Interviewer: What is the starting design, and how does it sit on its target?
The target, a BrnT family toxin from Pseudomonadota: MKIEFDPLKNAINFAKHGVYFTKASKLDWDAIVIYEDRRIDYSEARYIGYAPLNIRLYYVIFTVRHDAYRIISLRKANDRELERYEKTVKTVH
The starting minibinder, 83 residues long: MEELLDLLFAESEEGKGNVIVVIALWEDENGNPYYRVVVLSKDEKYEEAFEVEDRDLEKFLNKLRKKFKKVEFLFVDPDDDDR

This is the structural model for those sequences.
């Protein structure tokens, strides 16, 4: 699956979070925990994902295109999000 | 800094003189304020990021205004919801 994004949103994301969207290609998408983003009625489905990279958990907002993930936001997960992720993966196994 | 901006301007002949500048306020490990500044060419082909100390921000932005034909500033809050 390819990674794509809006260059302006990428610049905004780096300014806000210190992370470029290109890092999304390095996430462990096989270990991702996904929620549908229902905060706003979007024109297409948006997903909130938690996926690890090395020893760090990342929070990613994305949509799914034909053969790409389109990245909207990317940042390190906070401690509460990490606790939730760990509980979720233990429960599913 | 000036050399990197000159390269950005030279590389972006099609977007000559036009940039979007994204600015966010941060704190370093000691709690001191600084800004993360991303300069993006209008044609979106070139991008460079800078860390600018709080006291230097106005001077830095004024240099950008003098260097580029049109500068669009966008201040973003790192704490705003990502939607």

Designer: All structures and binding effects here are computed, not measured in a laboratory. The binder lays a four-stranded sheet against the target's helical stretch from Pro7 to His17. Its acidic tail reaches target Lys16, Arg39 and Ser73.

Interviewer: The first mutant combines A24Y and R83E. Binder Ala24 rests on target Ala15, and the tail's Arg83 contacts target Arg39, Ile40 and Arg46. Is this affinity-maturing?

Designer: No, predicted affinity erodes sharply, and no reliable pose emerges. Tyrosine may be too bulky to face Ala15, though the two mutations aren't separated.

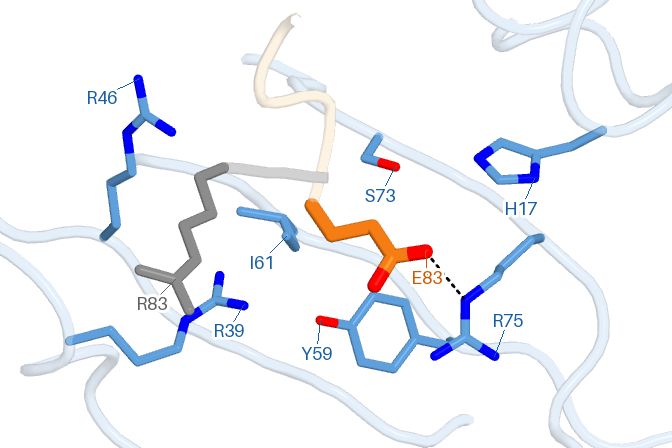
R83E near target Arg39, Arg46 and Ser73, with the old side chain gray, the new one orange and target residues blue. Each close-up shows one of several predicted models, with close polar atoms joined by dashes; the discussion ignores those that don't recur across predictions.

Interviewer: Next come L74F and D81S. Binder Leu74 meets target Ile12, while Asp81 grazes target Lys16 and Arg39. Is binding lower or higher?

Designer: Much lower, in prediction, with no dependable placement. The ring might crowd Ile12, or losing an acid near basic residues might hurt.

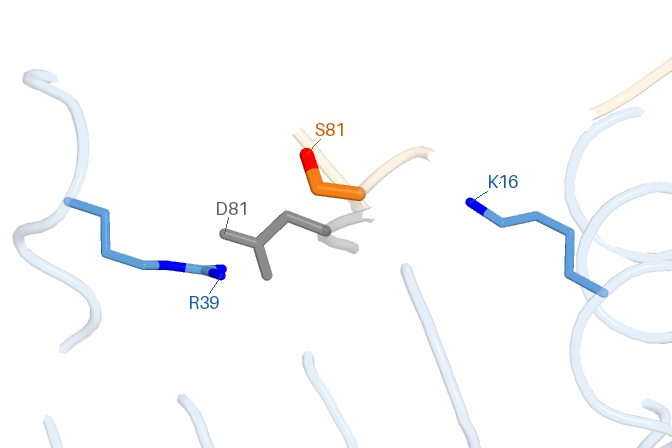
D81S with target Lys16 and Arg39.

Interviewer: Take A24L with R36Q. Both old residues touch target Ala15, and Arg36 also touches target Phe14. Is binding diminished?

Designer: Yes, modelled binding is diminished. Leu24 still meets Ala15, but Gln36 has no stable partner. The pose shifts toward target Ala11, and binder Trp26 loses its hydrogen bond to Ala15's backbone and its packing on target Lys16 and His17. Leucine may wedge the surfaces apart.

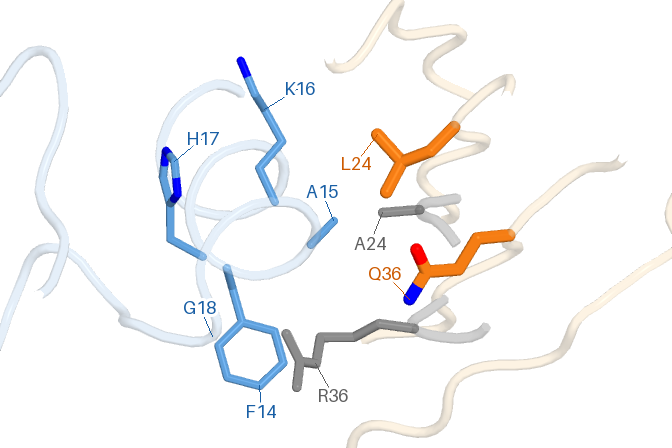
A24L and R36Q with target Phe14 through Gly18.

Interviewer: Would V76L with R83E mature affinity? Binder Val76 lies against target Lys16, and Arg83 sits near the like-charged target Arg39.

Designer: No, computed affinity stays about flat, so the starting sequence remains the working design. Leu76 adds target Ile12, but Glu83 only brushes target Lys9, and binder Pro78 and Asp82 each lose a contact. Gains and losses may cancel. Tolerance of R83E here casts suspicion on A24Y earlier.

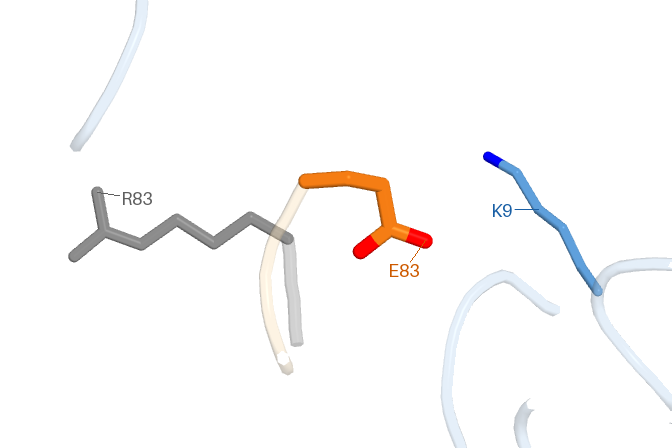
R83E with target Lys9, the old binder laid onto the new pose.

Interviewer: Now R36Q with E44W. Binder Arg36 covers target Phe14 and Ala15, and loop residue Glu44 touches target Pro7, near target Asp6. Lower or higher?

Designer: Higher, by prediction, and this becomes the working design. Gln36 keeps Ala15, Trp44 lies on Pro7, and binder Trp26 gains target Gly18. Replacing an acid near Asp6 with a ring that suits proline plausibly helps, but neither mutation is tested alone.

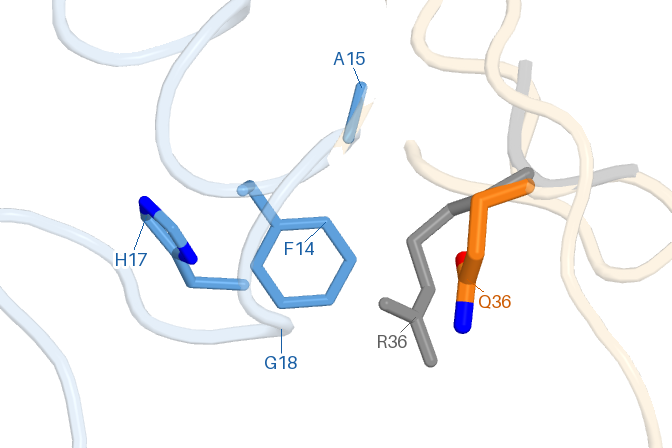
R36Q with target Phe14, Ala15, His17 and Gly18.

Interviewer: Binder Ala49, on the third strand, touches target Phe14. Does A49D diminish binding?

Designer: Yes, predicted binding falls steeply, leaving no trustworthy pose. The new acid may sit poorly between Phe14 and the binder's own Glu47.

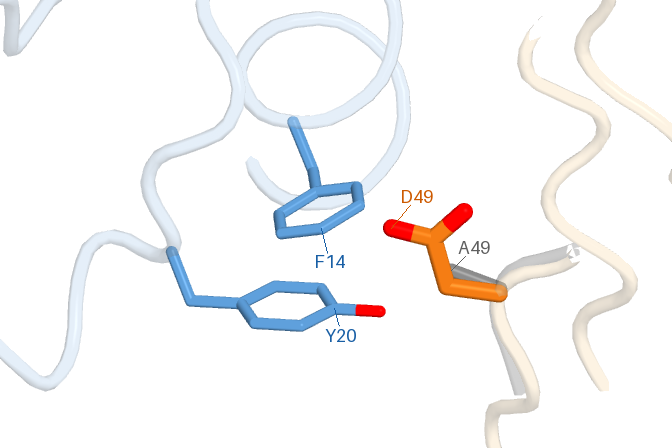
A49D with target Phe14 and Tyr20, the mutant laid onto the earlier design's pose.

Interviewer: Binder Pro78 leans on target Lys16. Is P78L affinity-maturing?

Designer: No, it erodes modelled affinity. Leucine still touches Lys16, but binder Asp80 loses a backbone hydrogen bond to that lysine, and Asp82 stops packing against target Ser73. Proline's rigidity probably positions the tail.

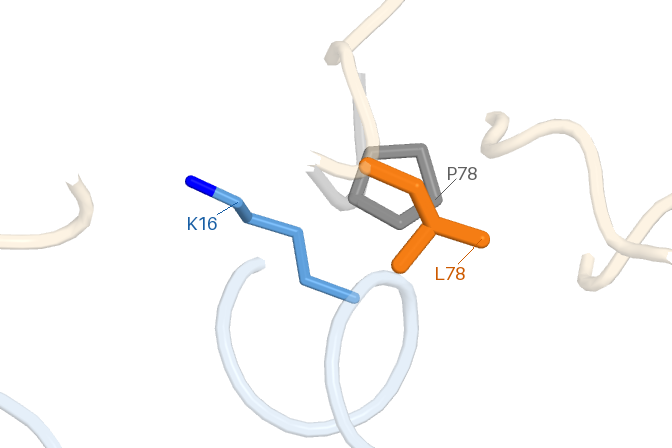
P78L with target Lys16.

Interviewer: What about A24E with W44F, where the old residues meet target Ala15 and Pro7 respectively? Is binding lower or higher?

Designer: The prediction is far lower, without a credible pose. The smaller ring could contribute, but tyrosine, leucine and glutamate at binder position 24 all appear in weaker mutants, suggesting little room there.

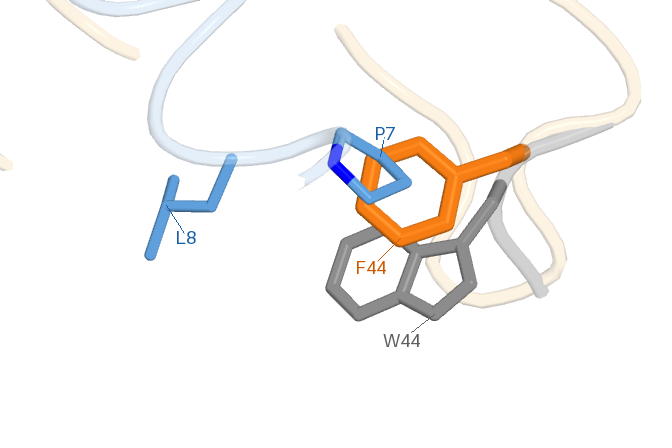
W44F with target Pro7 and Leu8, the mutant laid onto the earlier design's pose.

Interviewer: Another mutant pairs V38W with R83D. Binder Val38 contacts target Ala11, Phe14 and Ala15, while Arg83 touches target Ile40. Is binding diminished?

Designer: Yes, severely in the model, which cannot place the binder reliably. Tryptophan probably overfills valine's space against the helix, though Asp83 may share the blame.

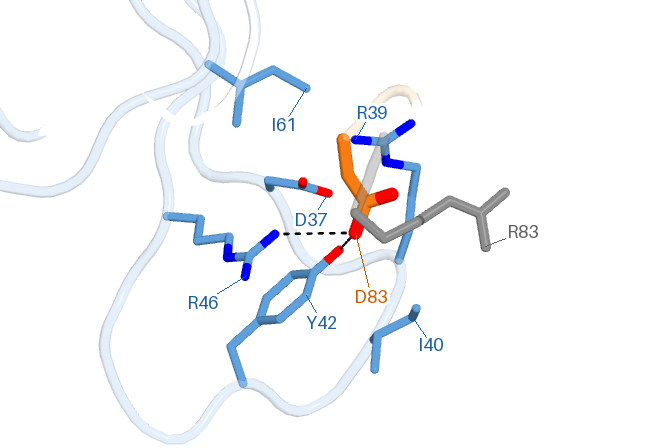
R83D near target Asp37, Arg39, Ile40 and Arg46.

Interviewer: Would W44L with D82Y mature affinity? Binder Trp44 covers target Pro7. Asp82 forms a salt bridge with target Lys16 and hydrogen bonds with target Arg39 and Ser73.

Designer: No, expected affinity erodes badly. Leu44 keeps Pro7, but Tyr82 merely skims target Arg39 and Ile40. Losing Asp82's polar network is a likely cause, even though binder Asp81 takes over the salt bridge.

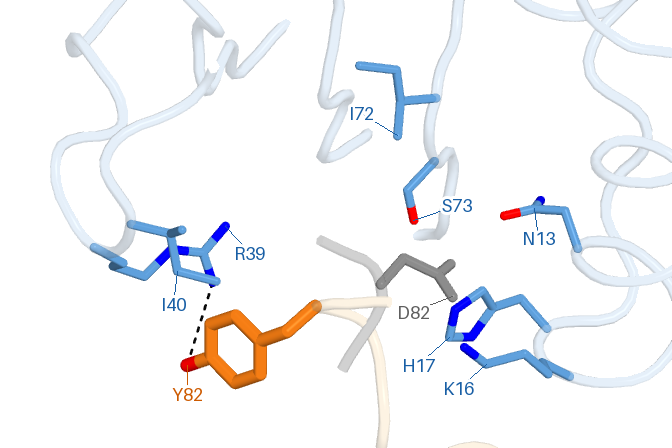
D82Y near target Lys16, Arg39, Ile40 and Ser73.

Interviewer: Consider Q36I with E47V. Binder Gln36 touches target Ala15, and Glu47 touches target Ala11 and Tyr20. Lower or higher?

Designer: Computed binding is higher, making this the working design. Ile36 meets target Phe14, Val47 keeps Tyr20, and binder Leu40 picks up Ala11. Both new side chains favor strands and are nonpolar, which probably suits these aromatic partners.

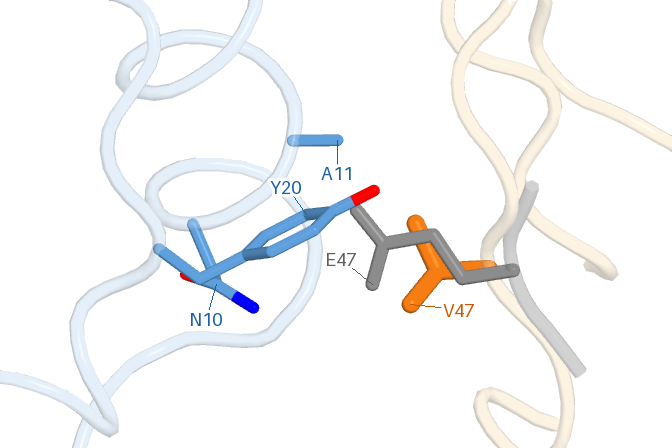
E47V with target Asn10, Ala11 and Tyr20.

Interviewer: Then V38R with L74V. Binder Val38 nestles against target Ala11, Phe14 and Ala15, and Leu74 against target Ile12. Is binding diminished?

Designer: Yes, greatly, as predicted, and no convincing pose forms. Arginine would put a long, charged side chain into a nonpolar patch, and valine might fall short of Ile12.

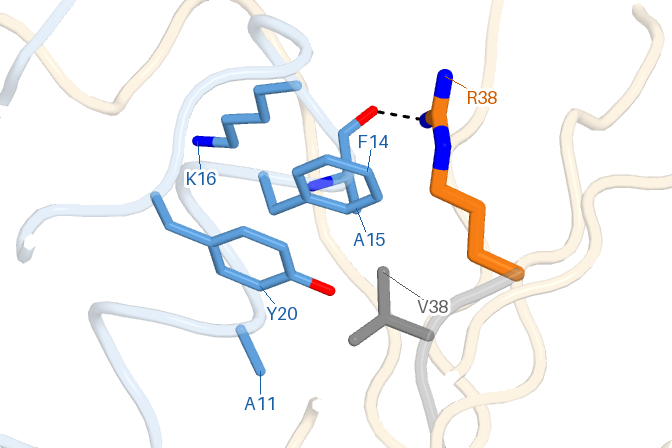
V38R near target Ala11, Phe14 and Ala15.

Interviewer: A49D comes up again on the present working design, where Ala49 still touches target Phe14. Is it affinity-maturing?

Designer: Yes, it matures predicted affinity and is carried forward. Asp49 packs against target Phe14 and Tyr20 and hydrogen-bonds to the tyrosine. Only binder positions 36 and 47 have changed since its earlier failure. Removing Glu47 may have relieved repulsion between neighboring acids, so a mutation's value can depend on its surroundings.

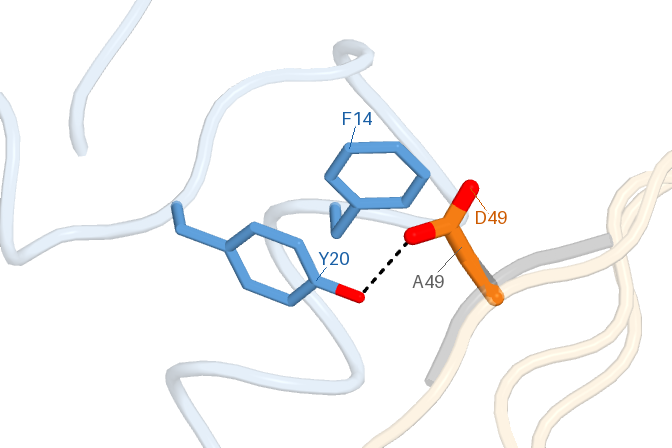
A49D with target Phe14 and Tyr20.

Interviewer: Binder Ile36 rests on target Phe14. Is binding lower or higher after I36T?

Designer: Lower, in the model. Thr36 touches target Phe14 and Ala15, and binder Asp82 gains packing on target His17, but Trp26 loses target Gly18. The smaller, more polar threonine probably covers the phenyl ring less well.

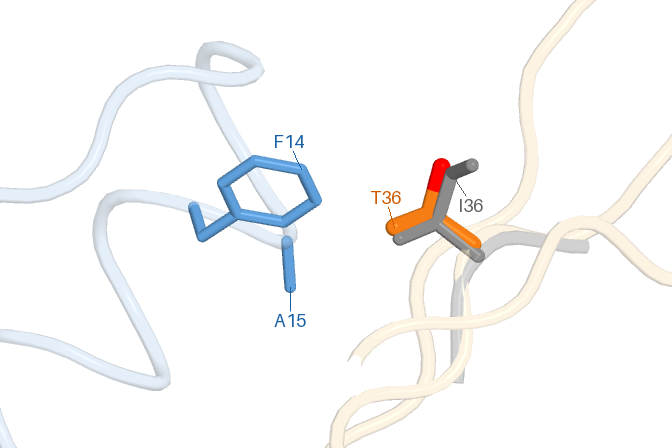
I36T with target Phe14 and Ala15.

Interviewer: Binder Val47 sits against target Tyr20. Does V47I diminish binding?

Designer: No, predicted binding is essentially undiminished. Isoleucine also reaches target Ala11, without evident benefit, so valine stays. Either branched side chain seems adequate here.

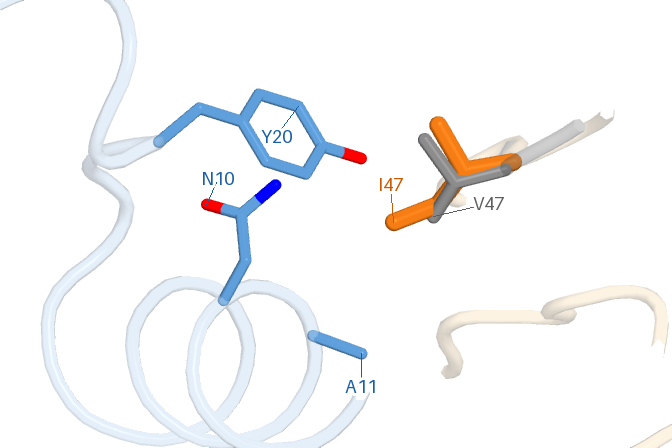
V47I with target Asn10, Ala11 and Tyr20.

Interviewer: V38I makes the same substitution where binder Val38 meets target Ala11, Phe14 and Ala15. Does it mature affinity?

Designer: No, computed affinity erodes sharply. Isoleucine keeps the same partners, while the distant binder Arg83 loses its backbone hydrogen bond with target Arg46. Those contacts hardly explain so large a drop, but the space may be too tight for even one more carbon.

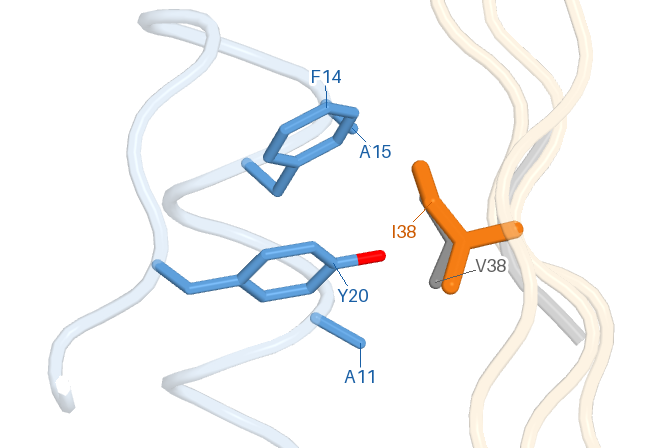
V38I with target Ala11, Phe14, Ala15 and Tyr20.

Interviewer: Binder Glu48 only grazes target Tyr20. Is binding lower or higher with E48L?

Designer: Neither; the prediction is essentially the same, and glutamate stays. Leucine is just as marginal a contact, probably because this position faces away from the target.

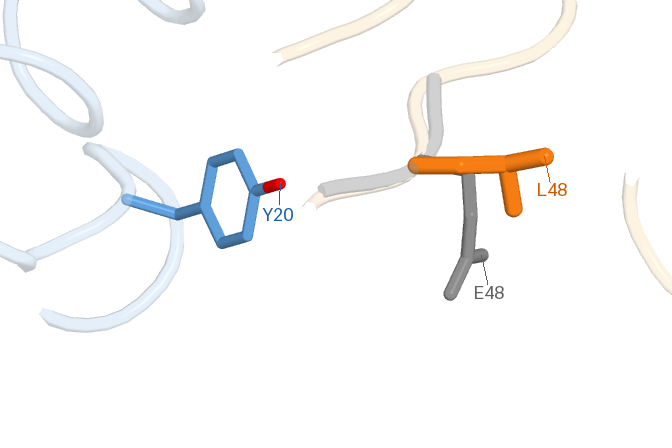
E48L with target Tyr20.

Interviewer: Take I20N with R83A. Binder Ile20 touches target Leu8, and Arg83 has that backbone hydrogen bond with target Arg46. Is binding diminished?

Designer: Yes, modelled binding is diminished. Asn20 scarcely reaches Leu8, and Ala83 only brushes target Arg39 and Arg46. Losing either the nonpolar contact or the tail's hydrogen bond could explain it.

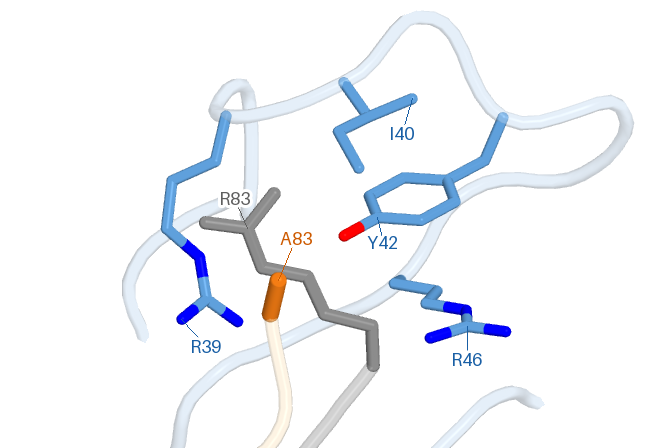
R83A near target Arg39, Ile40, Tyr42 and Arg46.

Interviewer: Which design comes out best overall?

Designer: The one carrying R36I, E44W, E47V and A49D. It is predicted to bind far better than the start, with a confidently modelled interface.
Its sequence: MEELLDLLFAESEEGKGNVIVVIALWEDENGNPYYIVVVLSKDWKYVEDFEVEDRDLEKFLNKLRKKFKKVEFLFVDPDDDDR

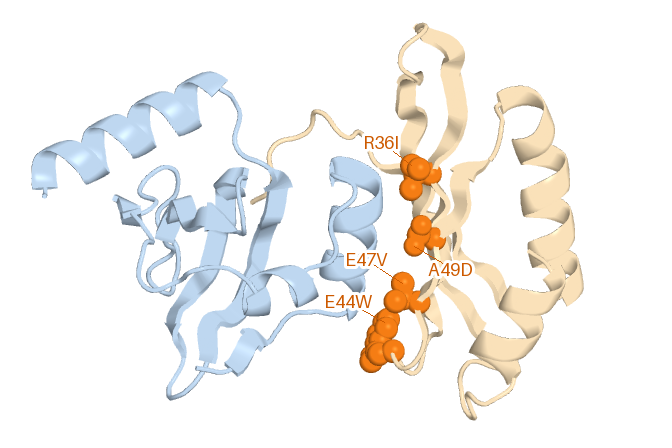
The whole final complex, with the target pale blue, the binder pale orange and the side chains that differ from the start as orange spheres.

Interviewer: So what does this target want from a binder?

Designer: The predictions favor a close-fitting, nonpolar sheet against its helix. Binder Ala24 and Val38 stay small opposite target Ala11 and Ala15. Around them, binder Ile20 and Leu40 cover target Leu8, binder Val22, Leu74 and Val76 cover target Ile12, and binder Trp26 hydrogen-bonds to Ala15's backbone.

At the edges, they favor isoleucine at binder position 36 against target Phe14, tryptophan at 44 over target Pro7, and valine or isoleucine at 47 beside target Tyr20. Aspartate at 49 can hydrogen-bond to that tyrosine, apparently provided 47 is not acidic. In the tail, they favor a rigid Pro78 and an Asp82 that engages target Lys16 and Ser73.

They disfavor anything larger or charged at binder positions 24 and 38, neighboring acids at 47 and 49, and mutations that loosen the tail's hold on target Lys16.